A minibinder against a HotDog ACOT-type domain-containing protein from Bacillota

The binder covered a surface made largely of loops, edged by short stretches of helix and strand, on a HotDog ACOT-type domain-containing protein from Bacillota. This surface offered exposed backbone, a hydrophobic patch of leucine and proline, and scattered charged side chains.

The target sequence, possibly one domain of the full protein: MVTLKDEISSQENMEQWMSQLGHPENPISNKGVLVRLQPQFVSCDFEKRENCIAFEALPWEQNPGGTLHGGIIITCFDVAFGLTCHYYAKQHQITTVNLTTTFLKPVFLGDVVEYRVRITHLGRTLVSMMAEGHVNRKGKDVLIGTATATFMKLDKTFDHPI

The starting design, an 87-residue helical minibinder: MYTPEQKFERFVRYVEEVIEELKKMLKYAKKSGGGDKLIKILSNNYNRFKNLYKEVKDMPVEDFDKSYKKYRKEVKKLIREYRKLYR

Folding the sequences together gives this model.
Amino acid sequence: MVTLKDEISSQENMEQWMSQLGHPENPISNKGVLVRLQPQFVSCDFEKRENCIAFEALPWEQNPGGTLHGGIIITCFDVAFGLTCHYYAKQHQITTVNLTTTFLKPVFLGDVVEYRVRITHLGRTLVSMMAEGHVNRKGKDVLIGTATATFMKLDKTFDHPI
Amino acid sequence: MYTPEQKFERFVRYVEEVIEELKKMLKYAKKSGGGDKLIKILSNNYNRFKNLYKEVKDMPVEDFDKSYKKYRKEVKKLIREYRKLYR
Repeated sequence: MVTLKDEISSQENMEQWMSQLGHPENPISNKGVLVRLQPQFVSCDFEKRENCIAFEALPWEQNPGGTLHGGIIITCFDVAFGLTCHYYAKQHQITTVNLTTTFLKPVFLGDVVEYRVRITHLGRTLVSMMAEGHVNRKGKDVLIGTATATFMKLDKTFDHPI
Repeated sequence: MYTPEQKFERFVRYVEEVIEELKKMLKYAKKSGGGDKLIKILSNNYNRFKNLYKEVKDMPVEDFDKSYKKYRKEVKKLIREYRKLYR
């Protein structure tokens, strides 16, 4: 498994690091909320600073009206932003400063939402990003929501192996 | 990069959770005087998911993994019918 402690930054390195999602030994995804959310790496573009993480809408995530809870959608955006920011911040701890979500269309049980993230500003301290949530429905690409976020890179570094 | 064991456990849990939701919906529909048509639709969905669960729950993981795409397709078909409850 590759680590963020390596000095390597490339398309292949990013793909390898993101592909470790779901690995039983990966401390990012083997405990806490991510175990229940079940993120899936889809694709990335290192040079464009783009990343795509997918989450299937799961039965426990439904509101009483039968759609995916808005808070779950927000959490999935935050995870997708965090994973993307994390790769470019390397060993630095990161924290969410703000996150704004606009809900455009409902998400239903069984939908697979792709969270397509782009870094719009990669600064020394602040990382600005935007993202779109998309679902394929009968061959149509449906935009279900949008988000923007700002994360802060902290001087403190991670203590875990990945 | 989920293992066959992880995929099996996630699939079974997914089906279990849908069954529990349908069970709750059916109980509420009967208690609150839901129409015969709604109760029939809920019962049919419930029974189809229960049959899928019964078929899969005790499969060896390796046998399930070989048929994973088949069972994913079956779940998607059942979910489309389930989603009609919210139209």

All structures and binding effects described here were computed, and none was measured. A script chose the substitutions, and each trial was built on and compared with the best design so far, called the incumbent. Substitutions always refer to the binder, which met the target through its N-terminal loop and its first and third helices.

Trial 1 made Y14V/E17K/V18I in the first helix. Y14 had rested against target L58, P59 and L109, E17 had formed a salt bridge with target R36 while touching P59 and W60, and V18 had also touched P59. The predicted effect on binding was unfavorable, and the starting design stayed. The variant could not be placed reliably on the target. Losing an aromatic ring and putting a positive charge beside R36 were both plausible causes, though the trial did not separate them.

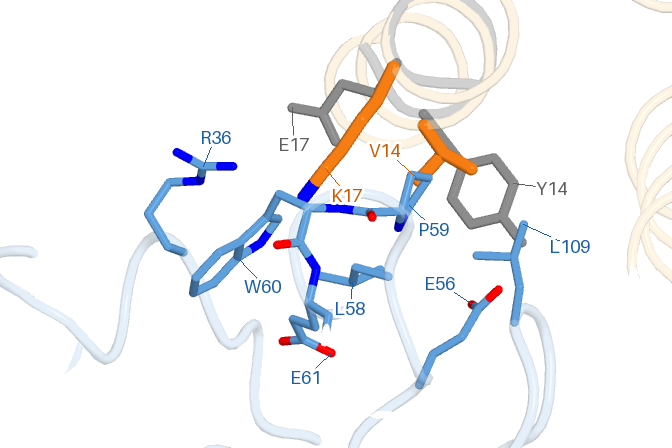
Y14V/E17K laid onto the earlier design's pose, with old side chains in gray, new ones in orange, and target residues including R36, L58, P59, W60 and L109 in blue. Dashes in these pictures mark polar contacts in a single prediction; some don't hold up in repeat predictions, and the text doesn't count them.

Trial 2 made E21I/G34A. E21, in the first helix, had only grazed target Q62, and the loop residue G34 had no lasting target contact. The consequence was improved predicted binding, and this variant became the incumbent. I21 settled against target P59, while A34 remained out of contact. A branched hydrophobic side chain probably suited the proline ring better than a carboxylate did, although A34 may also have contributed.

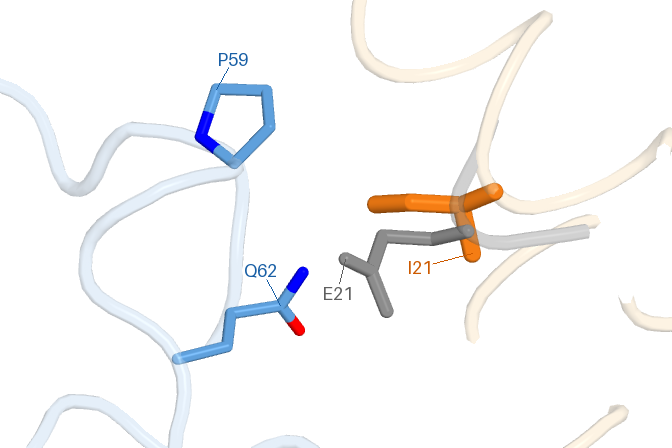
E21I with target P59 and Q62.

Trial 3 made R10M alone, at a first-helix position where arginine had lain against target Q38. Predicted affinity went up, and M10 was carried forward. Methionine kept the contact with Q38, and binder R13 stopped pressing against target R36. The position seemed to need a flexible packing group more than a charge, and less positive charge in the neighborhood of R36 may have helped.

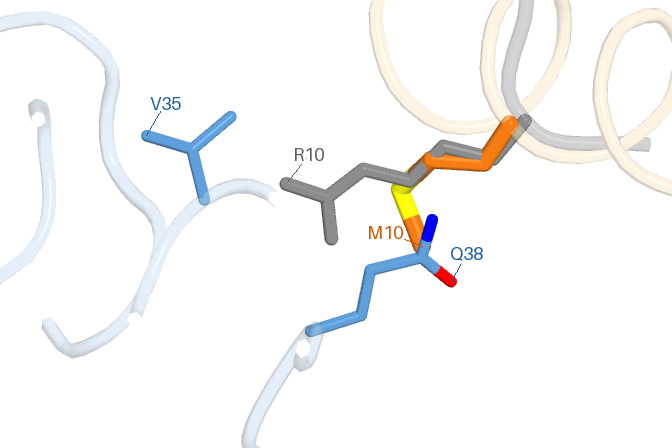
R10M with target V35 and Q38.

Trial 4 made R13Q/E17M/R72K. R13 had sat near the like charge of target R36, E17 had paired with that arginine and touched P59 and W60, and R72 in the third helix had formed a salt bridge with target E56. When the set was tried, modelled binding dropped sharply, and it was discarded. No dependable bound arrangement emerged. Lysine retained the charge at position 72, so the neutral methionine at 17 was a likelier culprit, but R13Q could not be excluded.

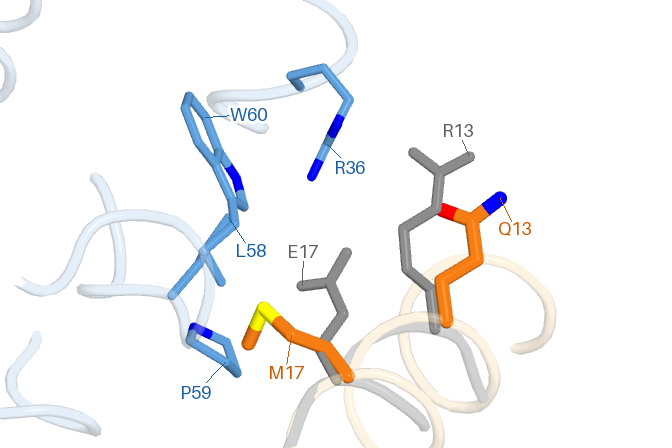
E17M and R13Q laid onto the earlier design's pose, with target R36, L58, P59 and W60.

Trial 5 made M1K/E17D/R72M/R83L. The binder's M1 had touched target L21 and F41, while E17 and R72 had paired with target R36 and E56. R83, in the third helix, had leaned on target F108, hydrogen-bonded to the L109 backbone and formed a salt bridge with D111. The computed effect on binding was strongly unfavorable, and the incumbent stood. The variant's position on the target was uncertain. Methionine and leucine could not supply the arginines' salt bridges, and aspartate may have been too short to reach R36.

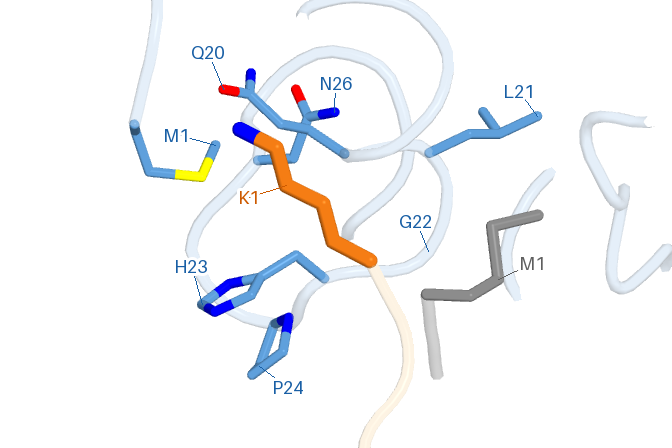
M1K laid onto the earlier design's pose, with target Q20, L21, G22, H23 and P24.

Trial 6 made Q6K/R72F/R83E. Q6, early in the first helix, had hydrogen-bonded to the backbone of target G22. R72 had paired with target E56, and R83 had engaged target F108, L109 and D111. The consequence was much worse predicted binding, so none was kept. No trustworthy complex was obtained. Repulsion between E83 and target D111 was one reasonable explanation, alongside the loss of the other polar contacts.

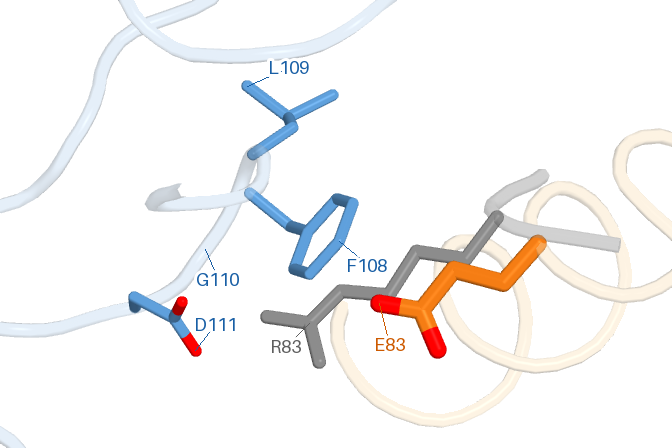
R83E laid onto the earlier design's pose, with target F108, L109, G110 and D111.

Trial 7 made Y2K/E17L/I21E. Y2, in the N-terminal loop, had lain across target G22, Q38 and P39 and hydrogen-bonded to the P39 backbone. E17 had bridged to target R36, and both it and I21 had touched target P59. Predicted affinity went far down, leaving the incumbent in place. New contacts could not be assigned with confidence. The set removed a ring and a salt-bridging charge and reversed E21I, any of which might have contributed.

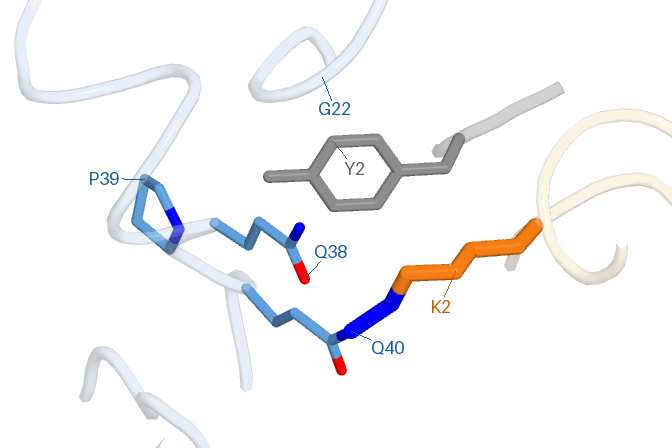
Y2K with target G22, Q38, P39 and Q40.

Trial 8 made L42I/D63E/I79V. L42 in the second helix and D63 in the third had made no consistent target contact, whereas I79, also in the third, had touched target L109. With these tried, modelled binding rose, and all were carried forward. V79 still met L109. Elsewhere, binder R13 regained its packing against target R36, and E17 lost touch with target W60. A smaller branched side chain evidently sufficed at 79, but the contacts did not explain the gain.

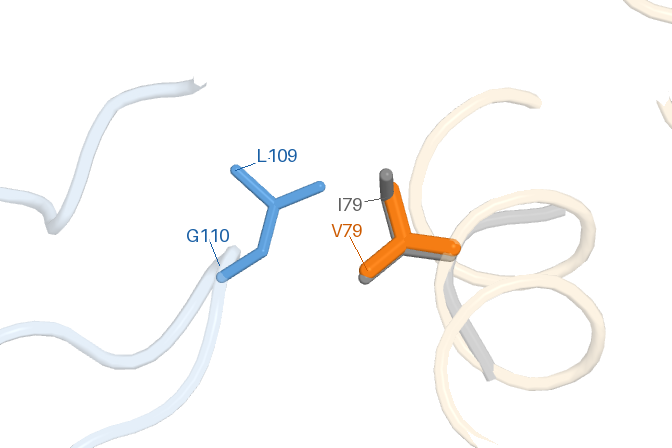
I79V with target L109 and G110.

Trial 9 made M1G/R13Q/K23E. In this incumbent, the backbone of binder M1 had hydrogen-bonded to the backbones of target S19 and L21. R13 had rested against target R36, and K23 in the first helix had stayed clear of the interface. The predicted effect on binding was very unfavorable, and the variant was dropped. It had no reliable placement. R13Q had now appeared in two failed sets, suggesting that arginine was useful despite the nearby like charge, although neither trial isolated it.

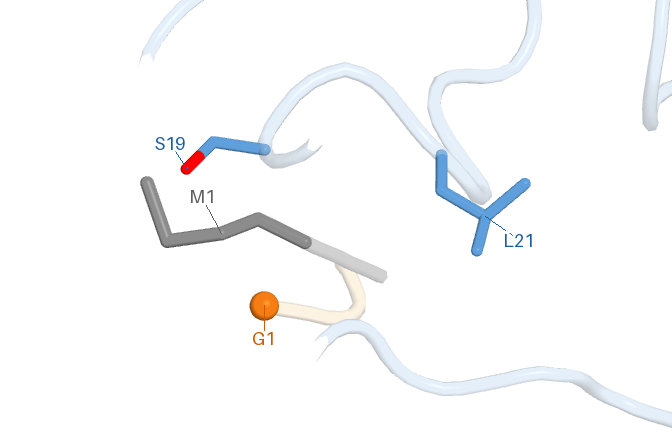
M1G laid onto the earlier design's pose, with target S19 and L21.

Trial 10 made Y14L/I21V/R83I. Y14 had covered target L58, P59 and L109, I21 had touched P59, and R83 had engaged target F108, L109 and D111. As a consequence, computed binding worsened greatly, and the incumbent was retained. The bound geometry was left unresolved. Smaller side chains at 14 and 21 may have covered the hydrophobic patch poorly, and isoleucine at 83 could not reproduce arginine's polar contacts.

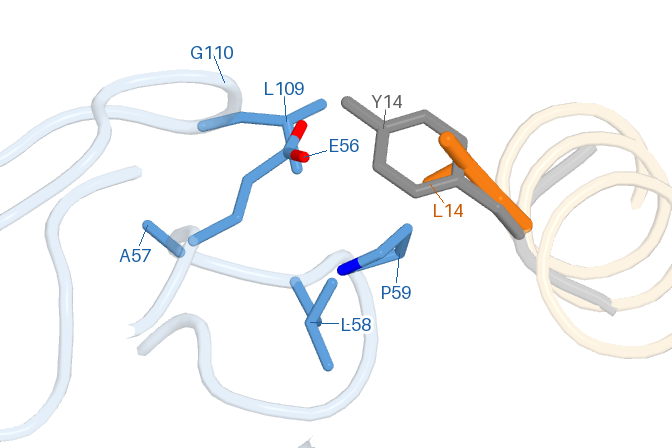
Y14L laid onto the earlier design's pose, with target residues including L58, P59 and L109.

Trial 11 made Y14F alone, removing only the hydroxyl from the ring that had lain on target L58, P59 and L109. Predicted affinity went down, so tyrosine stayed. F14 touched the same residues, and the contacts therefore did not account for the loss. The hydroxyl may have suited the polar rim of the patch, though no specific hydrogen bond was identified.

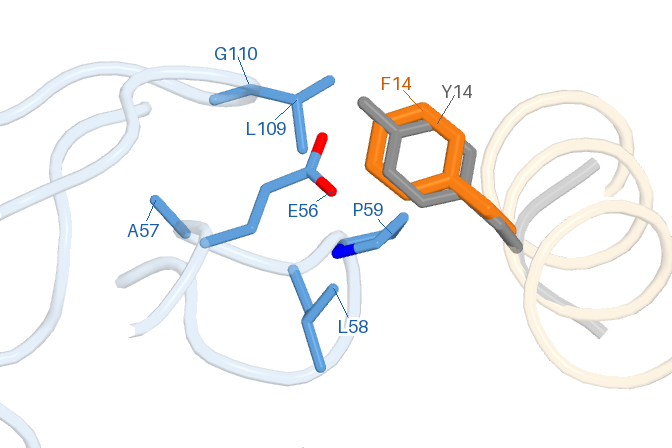
Y14F with target E56, A57, L58, P59, L109 and G110.

Trial 12 made Y2V/T3W in the N-terminal loop. Y2 had spanned target G22, Q38 and P39, bonding to the P39 backbone, and T3 had touched target P24. Once the pair was tried, modelled binding fell steeply, and it was set aside. V2 only brushed target Q40, while W3 spread over G22, H23 and P24. Binder M1 lost its backbone bond to target L21 and R13 its packing against target R36, although E17 regained target W60. The added tryptophan surface apparently could not make up for the contacts lost around it.

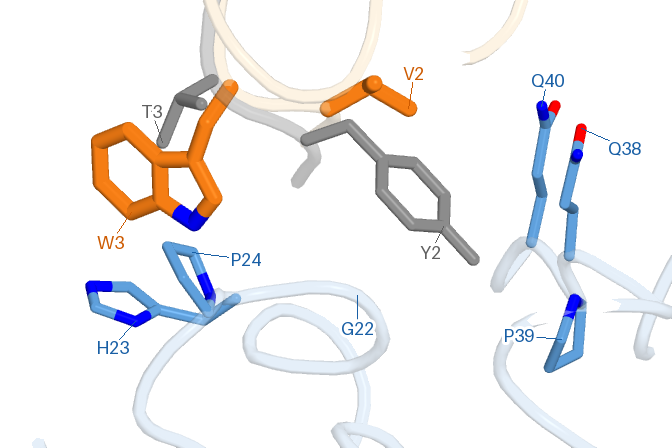
Y2V/T3W with target G22, H23, P24, Q38, P39 and Q40.

Trial 13 made Y14F/V15A/K54E/R80E, spread over all three helices. Of the old residues, only Y14 had consistently touched the target, at L58, P59 and L109. The expected effect on binding was strongly unfavorable, and nothing was carried forward. No credible docked position was found. Y14F had already been unfavorable alone, and the other substitutions may have added to the loss by changing the binder's internal packing or overall charge.

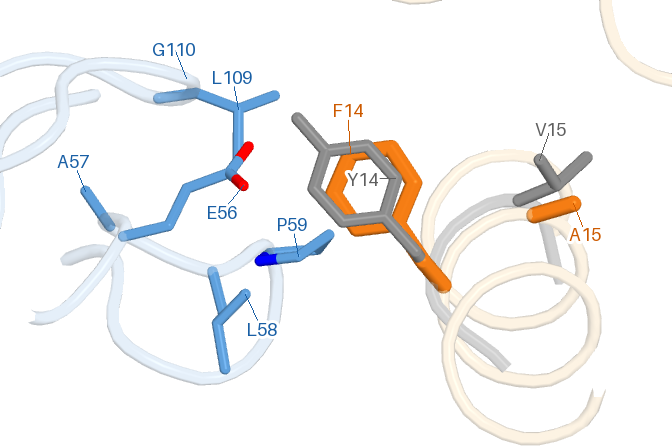
Y14F/V15A laid onto the earlier design's pose, with target residues including L58, P59 and L109.

Trial 14 made T3E/Q6S. T3 had rested on target P24, and Q6 had hydrogen-bonded to the backbone of target G22. The consequence was far poorer predicted binding, and the incumbent remained. E3 just skimmed target V35, and S6 made no lasting contact. Binder M1 lost its backbone bonds to target S19 and L21, Y2 left target G22 and picked up V35, and binder P4 met target P24 and N30. The N-terminus appeared to have slipped, perhaps because serine lacked glutamine's reach or because glutamate suited P24 poorly.

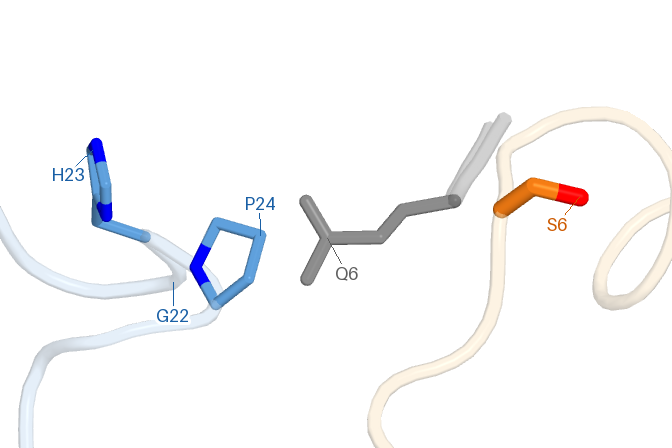
Q6S with target G22, H23 and P24.

Trial 15 made M1G/E9A/L38K/Y46L. Binder M1 had bonded backbone to backbone with target S19 and L21, while E9 in the first helix and L38 and Y46 in the second had no persistent target contact. Predicted affinity went up, and the variant became the incumbent. G1 kept those backbone bonds and also bonded to the backbone of target H23, and binder Y82 gained packing against target Q62. Glycine's flexibility may have let the terminus fit more closely. However, M1G had also been in the unsuccessful trial 9, so it could not be credited alone.

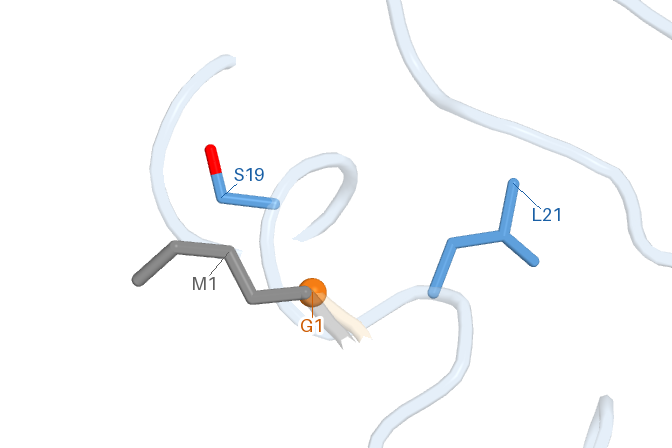
M1G with target S19 and L21.

Trial 16 made Y2V/Q6S/E17Y/V79Y. Y2 and Q6 had hydrogen-bonded to the target backbone at P39 and G22, respectively. E17 had paired with target R36 and touched P59, and V79 had met target L109. With this combination tried, modelled binding dropped heavily, and it was rejected. The variant could not be positioned with any certainty. Lost polar contacts and crowding by the new tyrosines were both possible reasons.

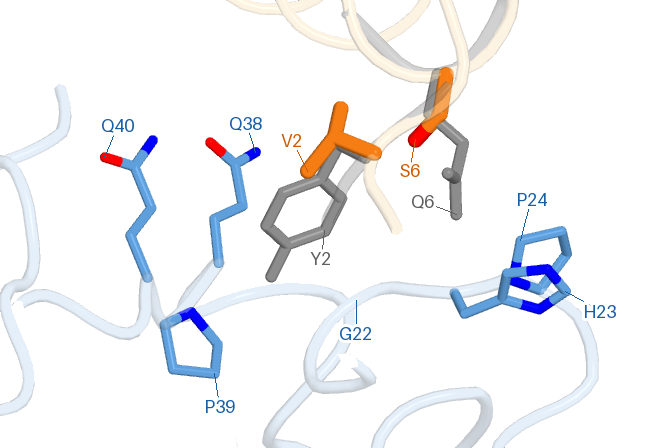
Y2V/Q6S laid onto the earlier design's pose, with target G22, H23, P24, Q38, P39 and Q40.

The best design overall came from trial 15 and carried M1G/E9A/R10M/E21I/G34A/L38K/L42I/Y46L/D63E/I79V. Its predicted binding was far better than that of the start, and its interface was modelled with confidence.

The final sequence: GYTPEQKFAMFVRYVEEVIEILKKMLKYAKKSGAGDKKIKIISNNLNRFKNLYKEVKDMPVEEFDKSYKKYRKEVKKLVREYRKLYR

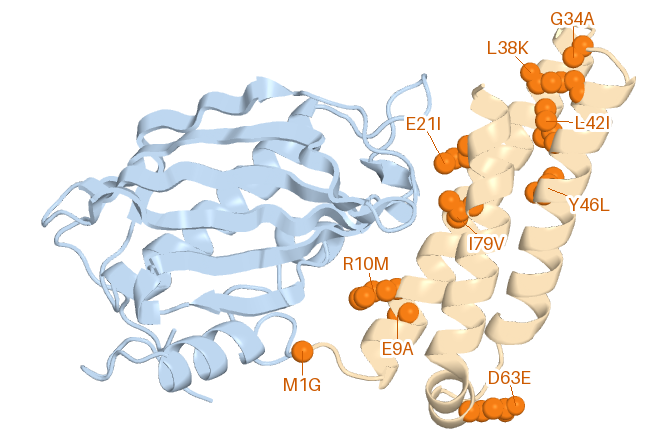
The whole final complex, with the target in pale blue, the binder in pale orange, and side chains that differ from the start as orange spheres.

The predictions favored a binder that covered the target's L58, P59 and L109 patch with tyrosine at 14, supported by compact hydrophobic side chains at 18, 21 and 79. They preferred methionine to arginine at 10, against target Q38. Only positions 10 and 14 were tested singly, so the other preferences were less certain. Around the patch, the favored design matched charges, pairing binder E17, R72 and R83 with target R36, E56 and D111, respectively, and it kept R13. Binder Y82, against target Q62 and L109, and Y86, against target G65 and G66, were never varied.

At the N-terminus, the predictions favored close contact with exposed target backbone, through the main chain of residue 1, tyrosine at 2 and glutamine at 6, with threonine at 3 resting on target P24. The changes they argued against were replacing Y14, even with phenylalanine, and combinations that removed the ring at 2, replaced the glutamine at 6, or disturbed the salt bridges by shortening, neutralizing or reversing their charged side chains.